Q: The target is the sporulation protein SsgA from Streptomycetaceae.

Target sequence: MRGPLDRREKAEPRTAAAELTLRHILSARVSTPVPTRIGYRTDDPFAVSVEFRPPGEVPVLWVFSRELLASGLHRAVGRGDVRIWPTGKDGSATVCLAFESPAGRALFEADAVPLRIWLARTFRLVPPGSEPSHISWDAAIAALLAGGADASE

Starting minibinder: SKLKELFSKLLSLTGNPNDVARFWIYLENLDSDDINEFIKRTEHQIEEYEKKLKEIEEEMKKKKSTEKERKRRERVKKKLEILKIMLEILESQ

The predicted pose of the binder on its target:
């Protein structure tokens, strides 16, 4: 006899995700479109994810502060390897994102309106100041533990 | 600094800079009550993995160990090392 399935205890975190086309800035006059997925999970409430999916290349994932992104829509900000600032027509139509790695610096440009709309969805899901009540401590620990095992294969 | 050494060790063991960045973001944003909760959860995970390691080592005593069993033991030991470094970082806050 099987025990009952505990579906009432298996609530998934809520998410806000969007598919955007960013512009990978290669030089002053050369850019290329990059399919990009941006994501937010309520059980990882301080962070956002940006996954660049250049055709024919391995996707590249960056995880950084939601607050940093929100601030970068209005003024130049930076933390660690991530810099964000508004740019374009009237100083705010687009947002630049710069990521620094050992391989070099990569520069991307996003239209501000879809990004702002998606961020507003994240703030409705988890208002600023309420983030700690949404943290899945066990999921945060599990993520760190999984990385090392995967590298050994 | 000591904190920088611990994060470097954590990155070396996990091999995932995004997960280490996520952990750093928590440290920047959590108050002492939340840090204490994170400590409790990390201590619980250490206890769970120590129990698992003891079980594996007892099973290996009963028969000649296989390569699969030795690899499983080493994975559990590596997870314990990660957890203990996390705890040390959290307790330094």
């Amino acid at each position: 006899m099987r025990g009952p399935l505990d579906r009432r205890e298996k609530a998934e975190p809520r998410t806000a995700a969007a598919e955007l086309t960013l512009r990978h800035i290669l030089s002053a006059r050369v850019s290329t479109p990059v399919p990009t997925r941006i994501g937010y999970r309520t059980d990882d409430p301080f962070a956002v994810s940006v996954e660049f999916r250049p055709p024919g290349e391995v996707p590249v994932l960056w995880v950084f502060s939601r607050e940093l992104l929100a601030s970068g829509l209005h003024r130049a900000v930076g933390r660690g390897d991530v810099r964000i600032w508004p740019t374009g027509k009237d100083g705010s139509a687009t947002v630049c994102l710069a990521f620094e790695s050992p391989a070099g610096r990569a520069l991307f440009e996003a239209d501000a309106v879809p990004l702002r709309i998606w961020l507003a969805r994240t703030f409705r899901l988890v208002p600023p100041g309420s983030e700690p009540s949404h943290i899945s401590w066990d999921a945060a620990i599990a993520a760190l533990l999984a990385g090392g095992a995967d590298a050994s294969e | 600094s000591k904190l920088k050494e611990l994060f470097s060790k954590l990155l070396s063991l996990t091999g995932n800079p995004n997960d280490v960045a996520r952990f750093w973001i928590y440290l920047e944003n959590l108050d002492s009550d939340d840090i204490n909760e994170f400590i409790k959860r990390t201590e619980h995970q250490i206890e769970e993995y120590e129990k698992k390691l003891k079980e594996i080592e007892e099973e290996m005593k009963k028969k000649k160990s296989t390569e699969k069993e030795r690899k499983r033991r080493e994975r559990v030991k590596k997870k314990l090392e990660i957890l203990k470094i996390m705890l040390e970082i959290l307790e330094s806050q």

All structures and binding outcomes here come from computation, not experiment.

The first mutant has valine in place of Ile25, methionine in place of Tyr26, histidine in place of Asn29 and lysine in place of Glu67. How does the binder fare?

A: It ranks better and becomes the running best. On helix 2, Val25 adds the target's Ala47 and Ser65 to its contacts with Phe46 and Phe64, and His29 hydrogen-bonds to that serine. Met26 gives up tyrosine's hydrogen bond to target Asp44 but stays against nonpolar Ile135 and Ala140. Lys67 makes no lasting contact. Helix 2 may fit more snugly, though no substitution can be credited alone.

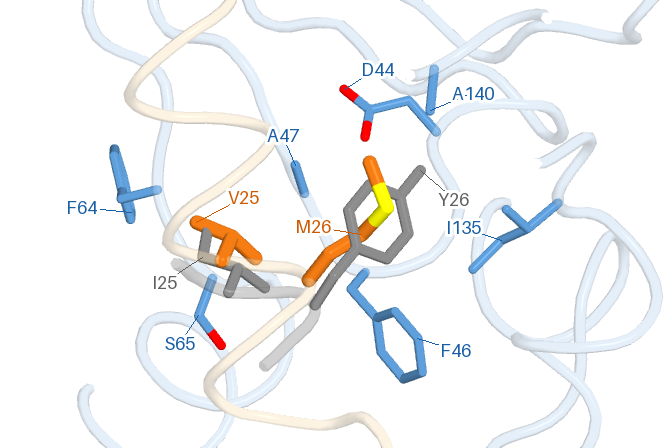
Methionine in place of Tyr26 and valine in place of Ile25 near Phe46, Phe64 and Ile135, with old side chains gray, new ones orange and target residues blue. The close-ups each come from a single predicted structure, whose polar contacts are dashed; the text counts only contacts that most of the models share.

Q: What about methionine in place of Arg22, aspartate in place of Val25 and methionine in place of Tyr49?

A: Predicted binding is greatly reduced. Position 22 loses its salt bridge to target Asp44 and moves onto the Phe46 patch that Val25 covered. Asp25 pairs with target Arg79 instead, and Met49 lets go of target Leu145. A charge probably suits that greasy patch poorly.

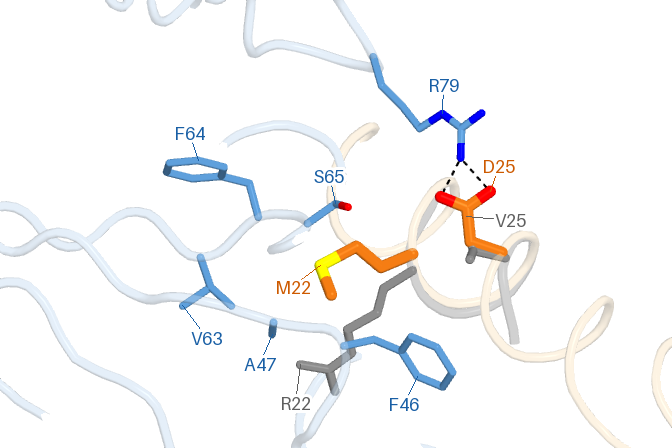
Methionine in place of Arg22 and aspartate in place of Val25 near target Phe46 and Arg79, with the old binder overlaid on the new pose.

Q: And isoleucine in place of Asn18, proline in place of Met26 and aspartate in place of Glu37?

A: This ranks worse. Ile18 and Asp37 keep their predecessors' partners, but Pro26 trades the target's Ile135 and Ala140 for Phe46. Proline may also distort helix 2.

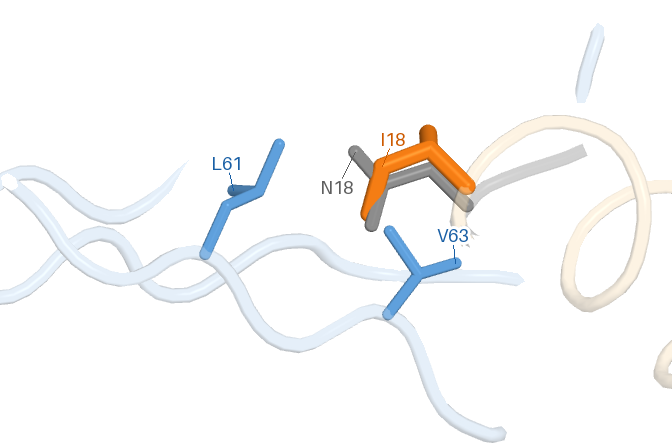
Isoleucine in place of Asn18 beside target Leu61 and Val63.

Q: Tyrosine in place of Asp19, tryptophan in place of Ala21 and tyrosine in place of Arg41?

A: Predicted binding is reduced. Tyr19 reaches further along a target helix, but bulky Trp21 only grazes target Val63. On helix 3, Tyr41 still lies against target Trp137 but cannot form the salt bridge to Asp138, a plausible cost.

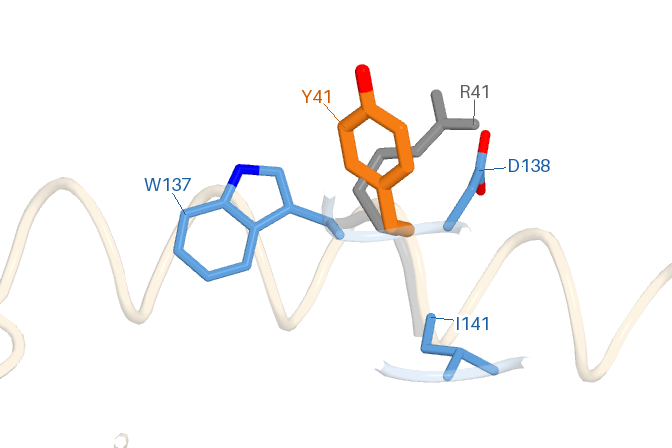
Tyrosine in place of Arg41 near target Trp137 and Asp138.

Q: Suppose there is isoleucine in place of each of Asn18, Met26 and His29, with methionine in place of Phe38?

A: The mutant ranks far worse. It has no reliable predicted placement, so contacts cannot explain the result. Isoleucine could not, however, supply His29's hydrogen bond to target Ser65.

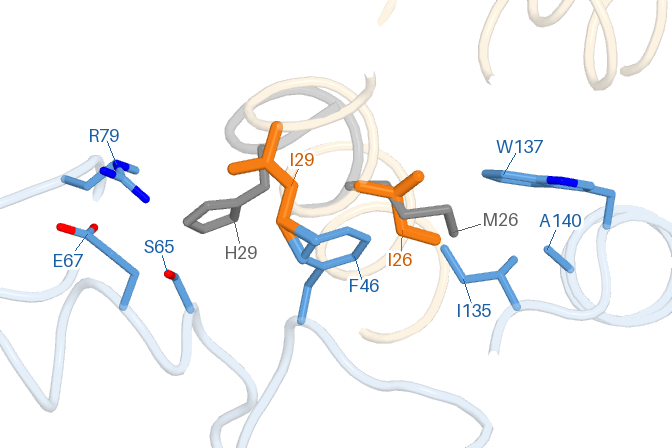
Isoleucine in place of both His29 and Met26, with target Phe46, Ser65 and Ile135.

Q: Histidine in place of Asp19, phenylalanine in place of Met26 and serine in place of Asp34?

A: It ranks worse, despite added contacts: His19 picks up target Leu144, and Phe26 picks up Asp44 and Phe46. Ser34, on helix 3, loses target Pro132. The rigid ring may fit less comfortably than flexible methionine.

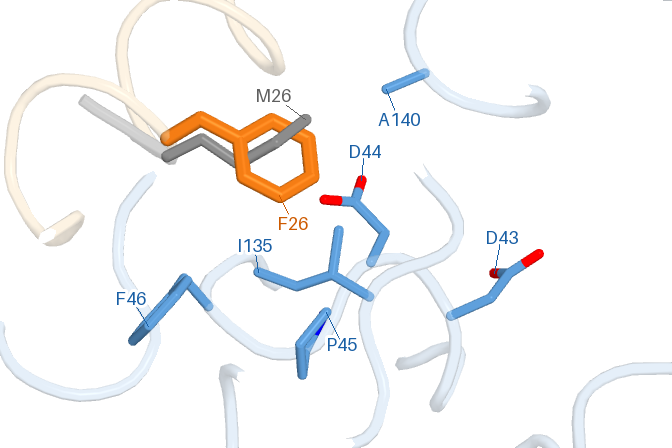
Phenylalanine in place of Met26 among target Asp44, Phe46, Ile135 and Ala140.

Q: How about leucine in place of Ala21, histidine in place of Phe38 and aspartate in place of Lys79?

A: Predicted binding is reduced, although all three keep their partners. His38 brings polarity to the target's Trp137 and Ile141, and Asp79 on helix 4 sets a short acid against Leu145. Both may suit these hydrophobic surfaces poorly.

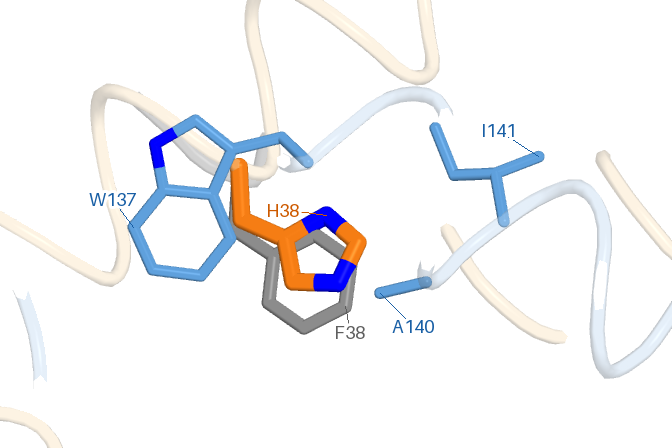
Histidine in place of Phe38 beside target Trp137 and Ile141.

Q: Arginine in place of Lys4, glutamine in place of Arg22, methionine in place of Leu30 and valine in place of Glu37?

A: Here predicted binding is sharply reduced. Gln22 hydrogen-bonds to target Asp44 but lacks the complementary charge. Met30, in the loop after helix 2, loses target Phe46, and either loss could matter. Val37 stays on target Trp137, while Arg4 is off the interface.

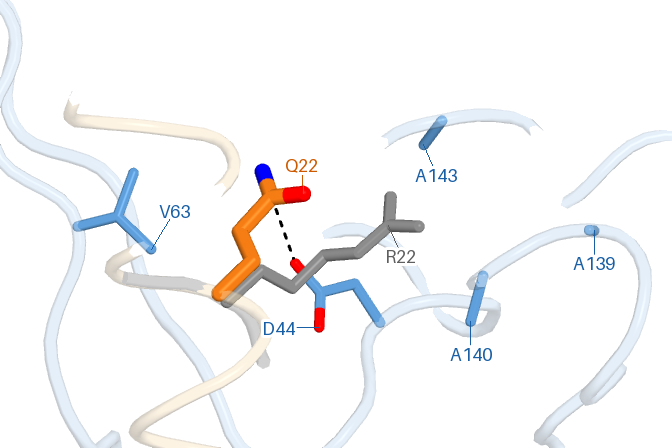
Glutamine in place of Arg22 near target Asp44 and Val63.

Q: Glutamate in place of Asn18, valine in place of Leu27 and glutamine in place of Glu37?

A: Predicted binding is improved, and this becomes the running best. Gln37 adds a hydrogen bond to target Trp137 while still resting against it, a possible source of the gain. Glu18 keeps target Leu61 but loses Val63, and Val27 has no steady partner.

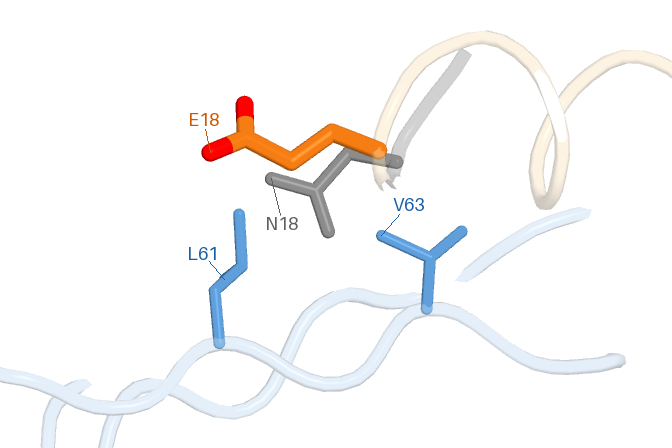
Glutamate in place of Asn18 beside target Leu61 and Val63.

Q: Histidine in place of Gln45, lysine in place of Glu50 and glutamine in place of Lys79?

A: The ranking is about the same, so the running best stays. His45 on helix 3 gains a hydrogen bond to target Asp138, while Gln79 keeps Leu145 and loses Ala149. Lys50 does not engage the target.

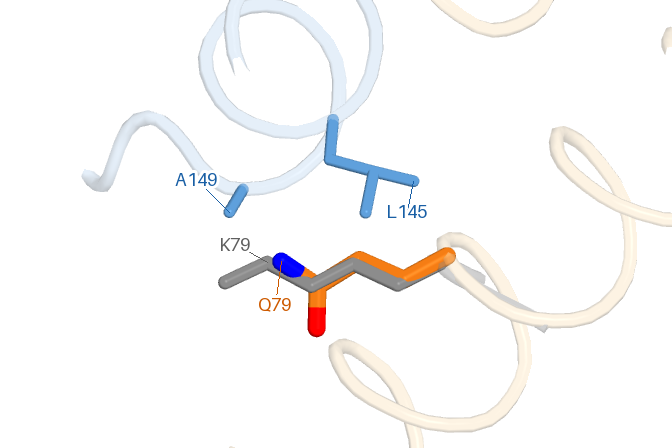
Glutamine in place of Lys79 near target Leu145 and Ala149.

Q: What about leucine in place of both Thr14 and Met26, glycine in place of Arg41 and isoleucine in place of Leu83?

A: That ranks much worse. Leu14 on helix 1 settles against target Leu144, and Ile83 keeps Leu145. But Leu26 leaves the target's Ile135 and Ala140 for Phe46 and Trp137, and Gly41 loses both the Asp138 salt bridge and the Trp137 contact. Those losses probably dominate.

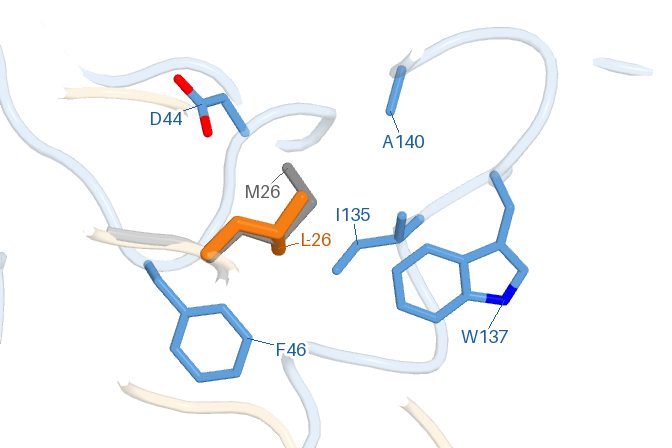
Leucine in place of Met26 among target Phe46, Ile135, Trp137 and Ala140.

Q: Threonine in place of Ala21, arginine in place of Lys71 and phenylalanine in place of Leu83?

A: Predicted binding is much reduced. Thr21 stays on target Val63, and Arg71 makes no steady contact. Phe83 on helix 4 adds target Ile141, but binder Tyr49 comes off Leu145. Crowding is possible, though the contacts do not settle the cause.

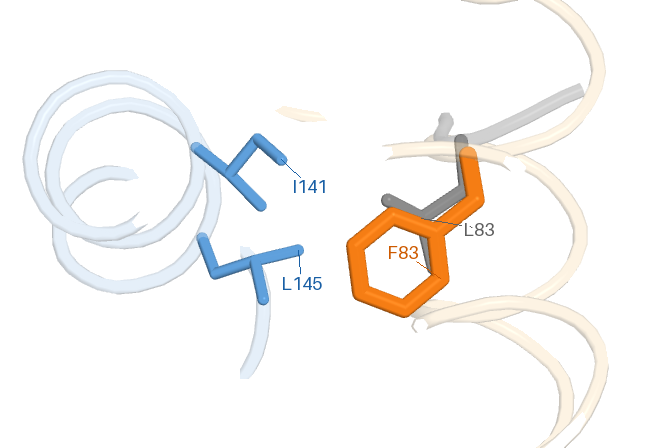
Phenylalanine in place of Leu83 beside target Ile141 and Leu145.

Q: Glutamate in place of Ala21, valine in place of Phe23, asparagine in place of Gln37 and threonine in place of Arg72?

A: This mutant ranks far worse. Glu21 puts a charge against target Val63, and Val23 offers Leu144 a smaller surface. Asn37 loses target Trp137 entirely, perhaps for lack of reach, and Thr72 loses a faint contact with Glu153.

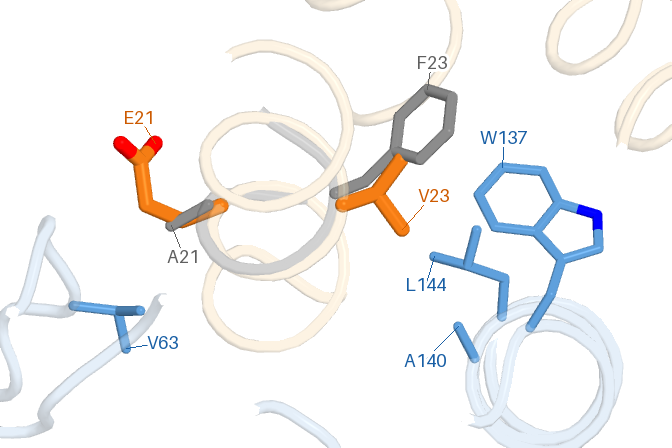
Valine in place of Phe23 and glutamate in place of Ala21 near target Leu144 and Val63.

Q: Arginine in place of Lys71, lysine in place of Glu74, glutamine in place of Lys79 and glycine in place of Glu81?

A: Predicted binding is essentially unchanged, and the running best stands. Arg71 forms a salt bridge with target Glu153, and Gln79 hydrogen-bonds to the backbone of Leu145. Lys74 and Gly81 have no steady partners. Extra polar bonds along helix 4 seem to add little.

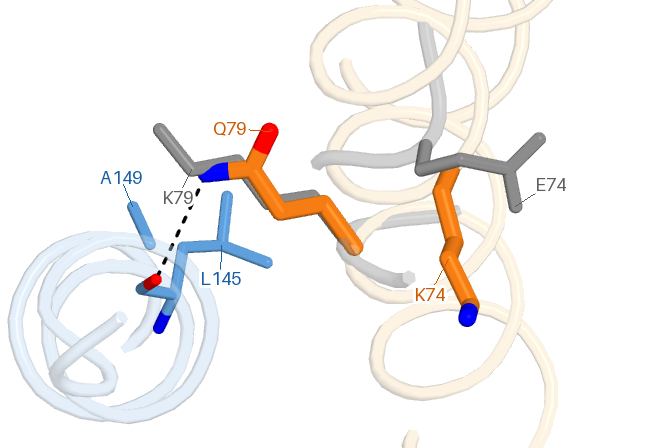
Glutamine in place of Lys79 and lysine in place of Glu74, with target Leu145 and Ala149.

Q: Aspartate in place of Glu18, glutamate in place of Arg22, asparagine in place of Leu30 and glutamate in place of Asp34?

A: It ranks far worse, with no dependable pose to inspect. Glu22 would plausibly repel target Asp44, and Asn30 would remove a hydrophobic side chain from the target's Phe46 and Trp137.

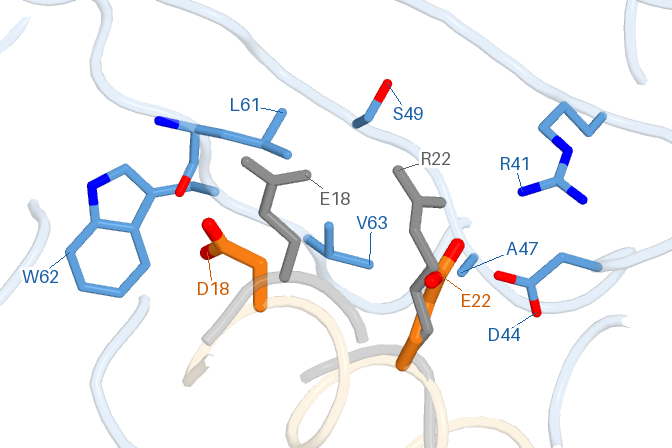
Glutamate in place of Arg22 and aspartate in place of Glu18, with target Asp44, Leu61 and Val63.

Q: Isoleucine in place of Val25, glycine in place of Arg41 and aspartate in place of Tyr49?

A: Predicted binding is reduced. Ile25 stays on the target's Phe46 patch, trading Ala47 for Val63. Gly41 again gives up target Trp137 and Asp138, and Asp49 leaves Leu145, so weaker anchoring of helix 3 is the likely cause.

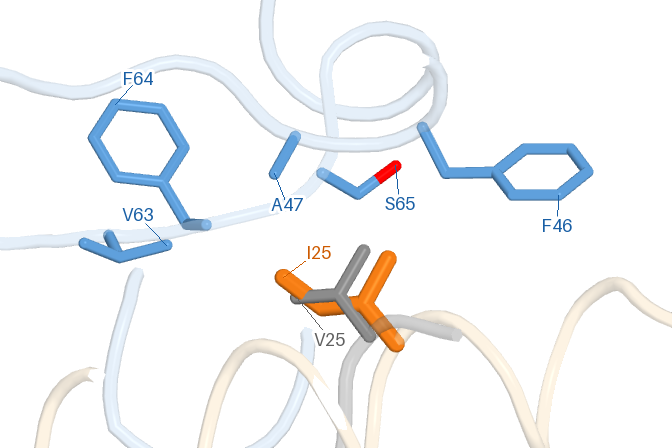
Isoleucine in place of Val25 among target Phe46, Ala47, Val63 and Phe64.

Q: Which design is best overall?

A: The ninth mutant, which ranks better than the start and has a confidently predicted interface. It carries Glu18, Val25, Met26, Val27, His29, Gln37 and Lys67.

Final sequence: SKLKELFSKLLSLTGNPEDVARFWVMVEHLDSDDINQFIKRTEHQIEEYEKKLKEIEEEMKKKKSTKKERKRRERVKKKLEILKIMLEILESQ

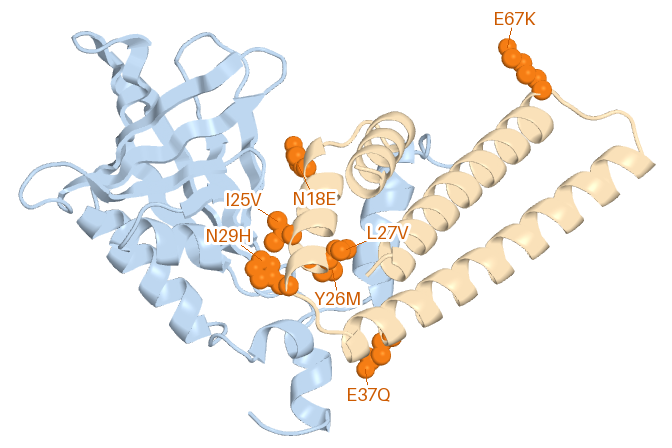
The final complex, with the target pale blue, the binder pale orange and side chains that differ from the start as orange spheres.

Q: What does this target want from a binder?

A: The predictions favor hydrophobic contacts flanked by matched polar groups, though grouped substitutions leave each position's share uncertain. The binder's Val25 covers target Phe46 and Phe64, flexible Met26 meets Ile135 and Ala140, and Leu30 spans Phe46 and Trp137. Its Phe23, Phe38, Tyr49 and Leu83 cover the target helix bearing Trp137, Ile141, Leu144 and Leu145.

Arginines are favored at binder positions 22 and 41, opposite target Asp44 and Asp138. So are hydrogen-bonding His29 and Gln37, facing target Ser65 and Trp137.

The predictions argue against removing either arginine, enlarging Ala21, replacing Met26, or putting short acidic or polar side chains on the hydrophobic patches.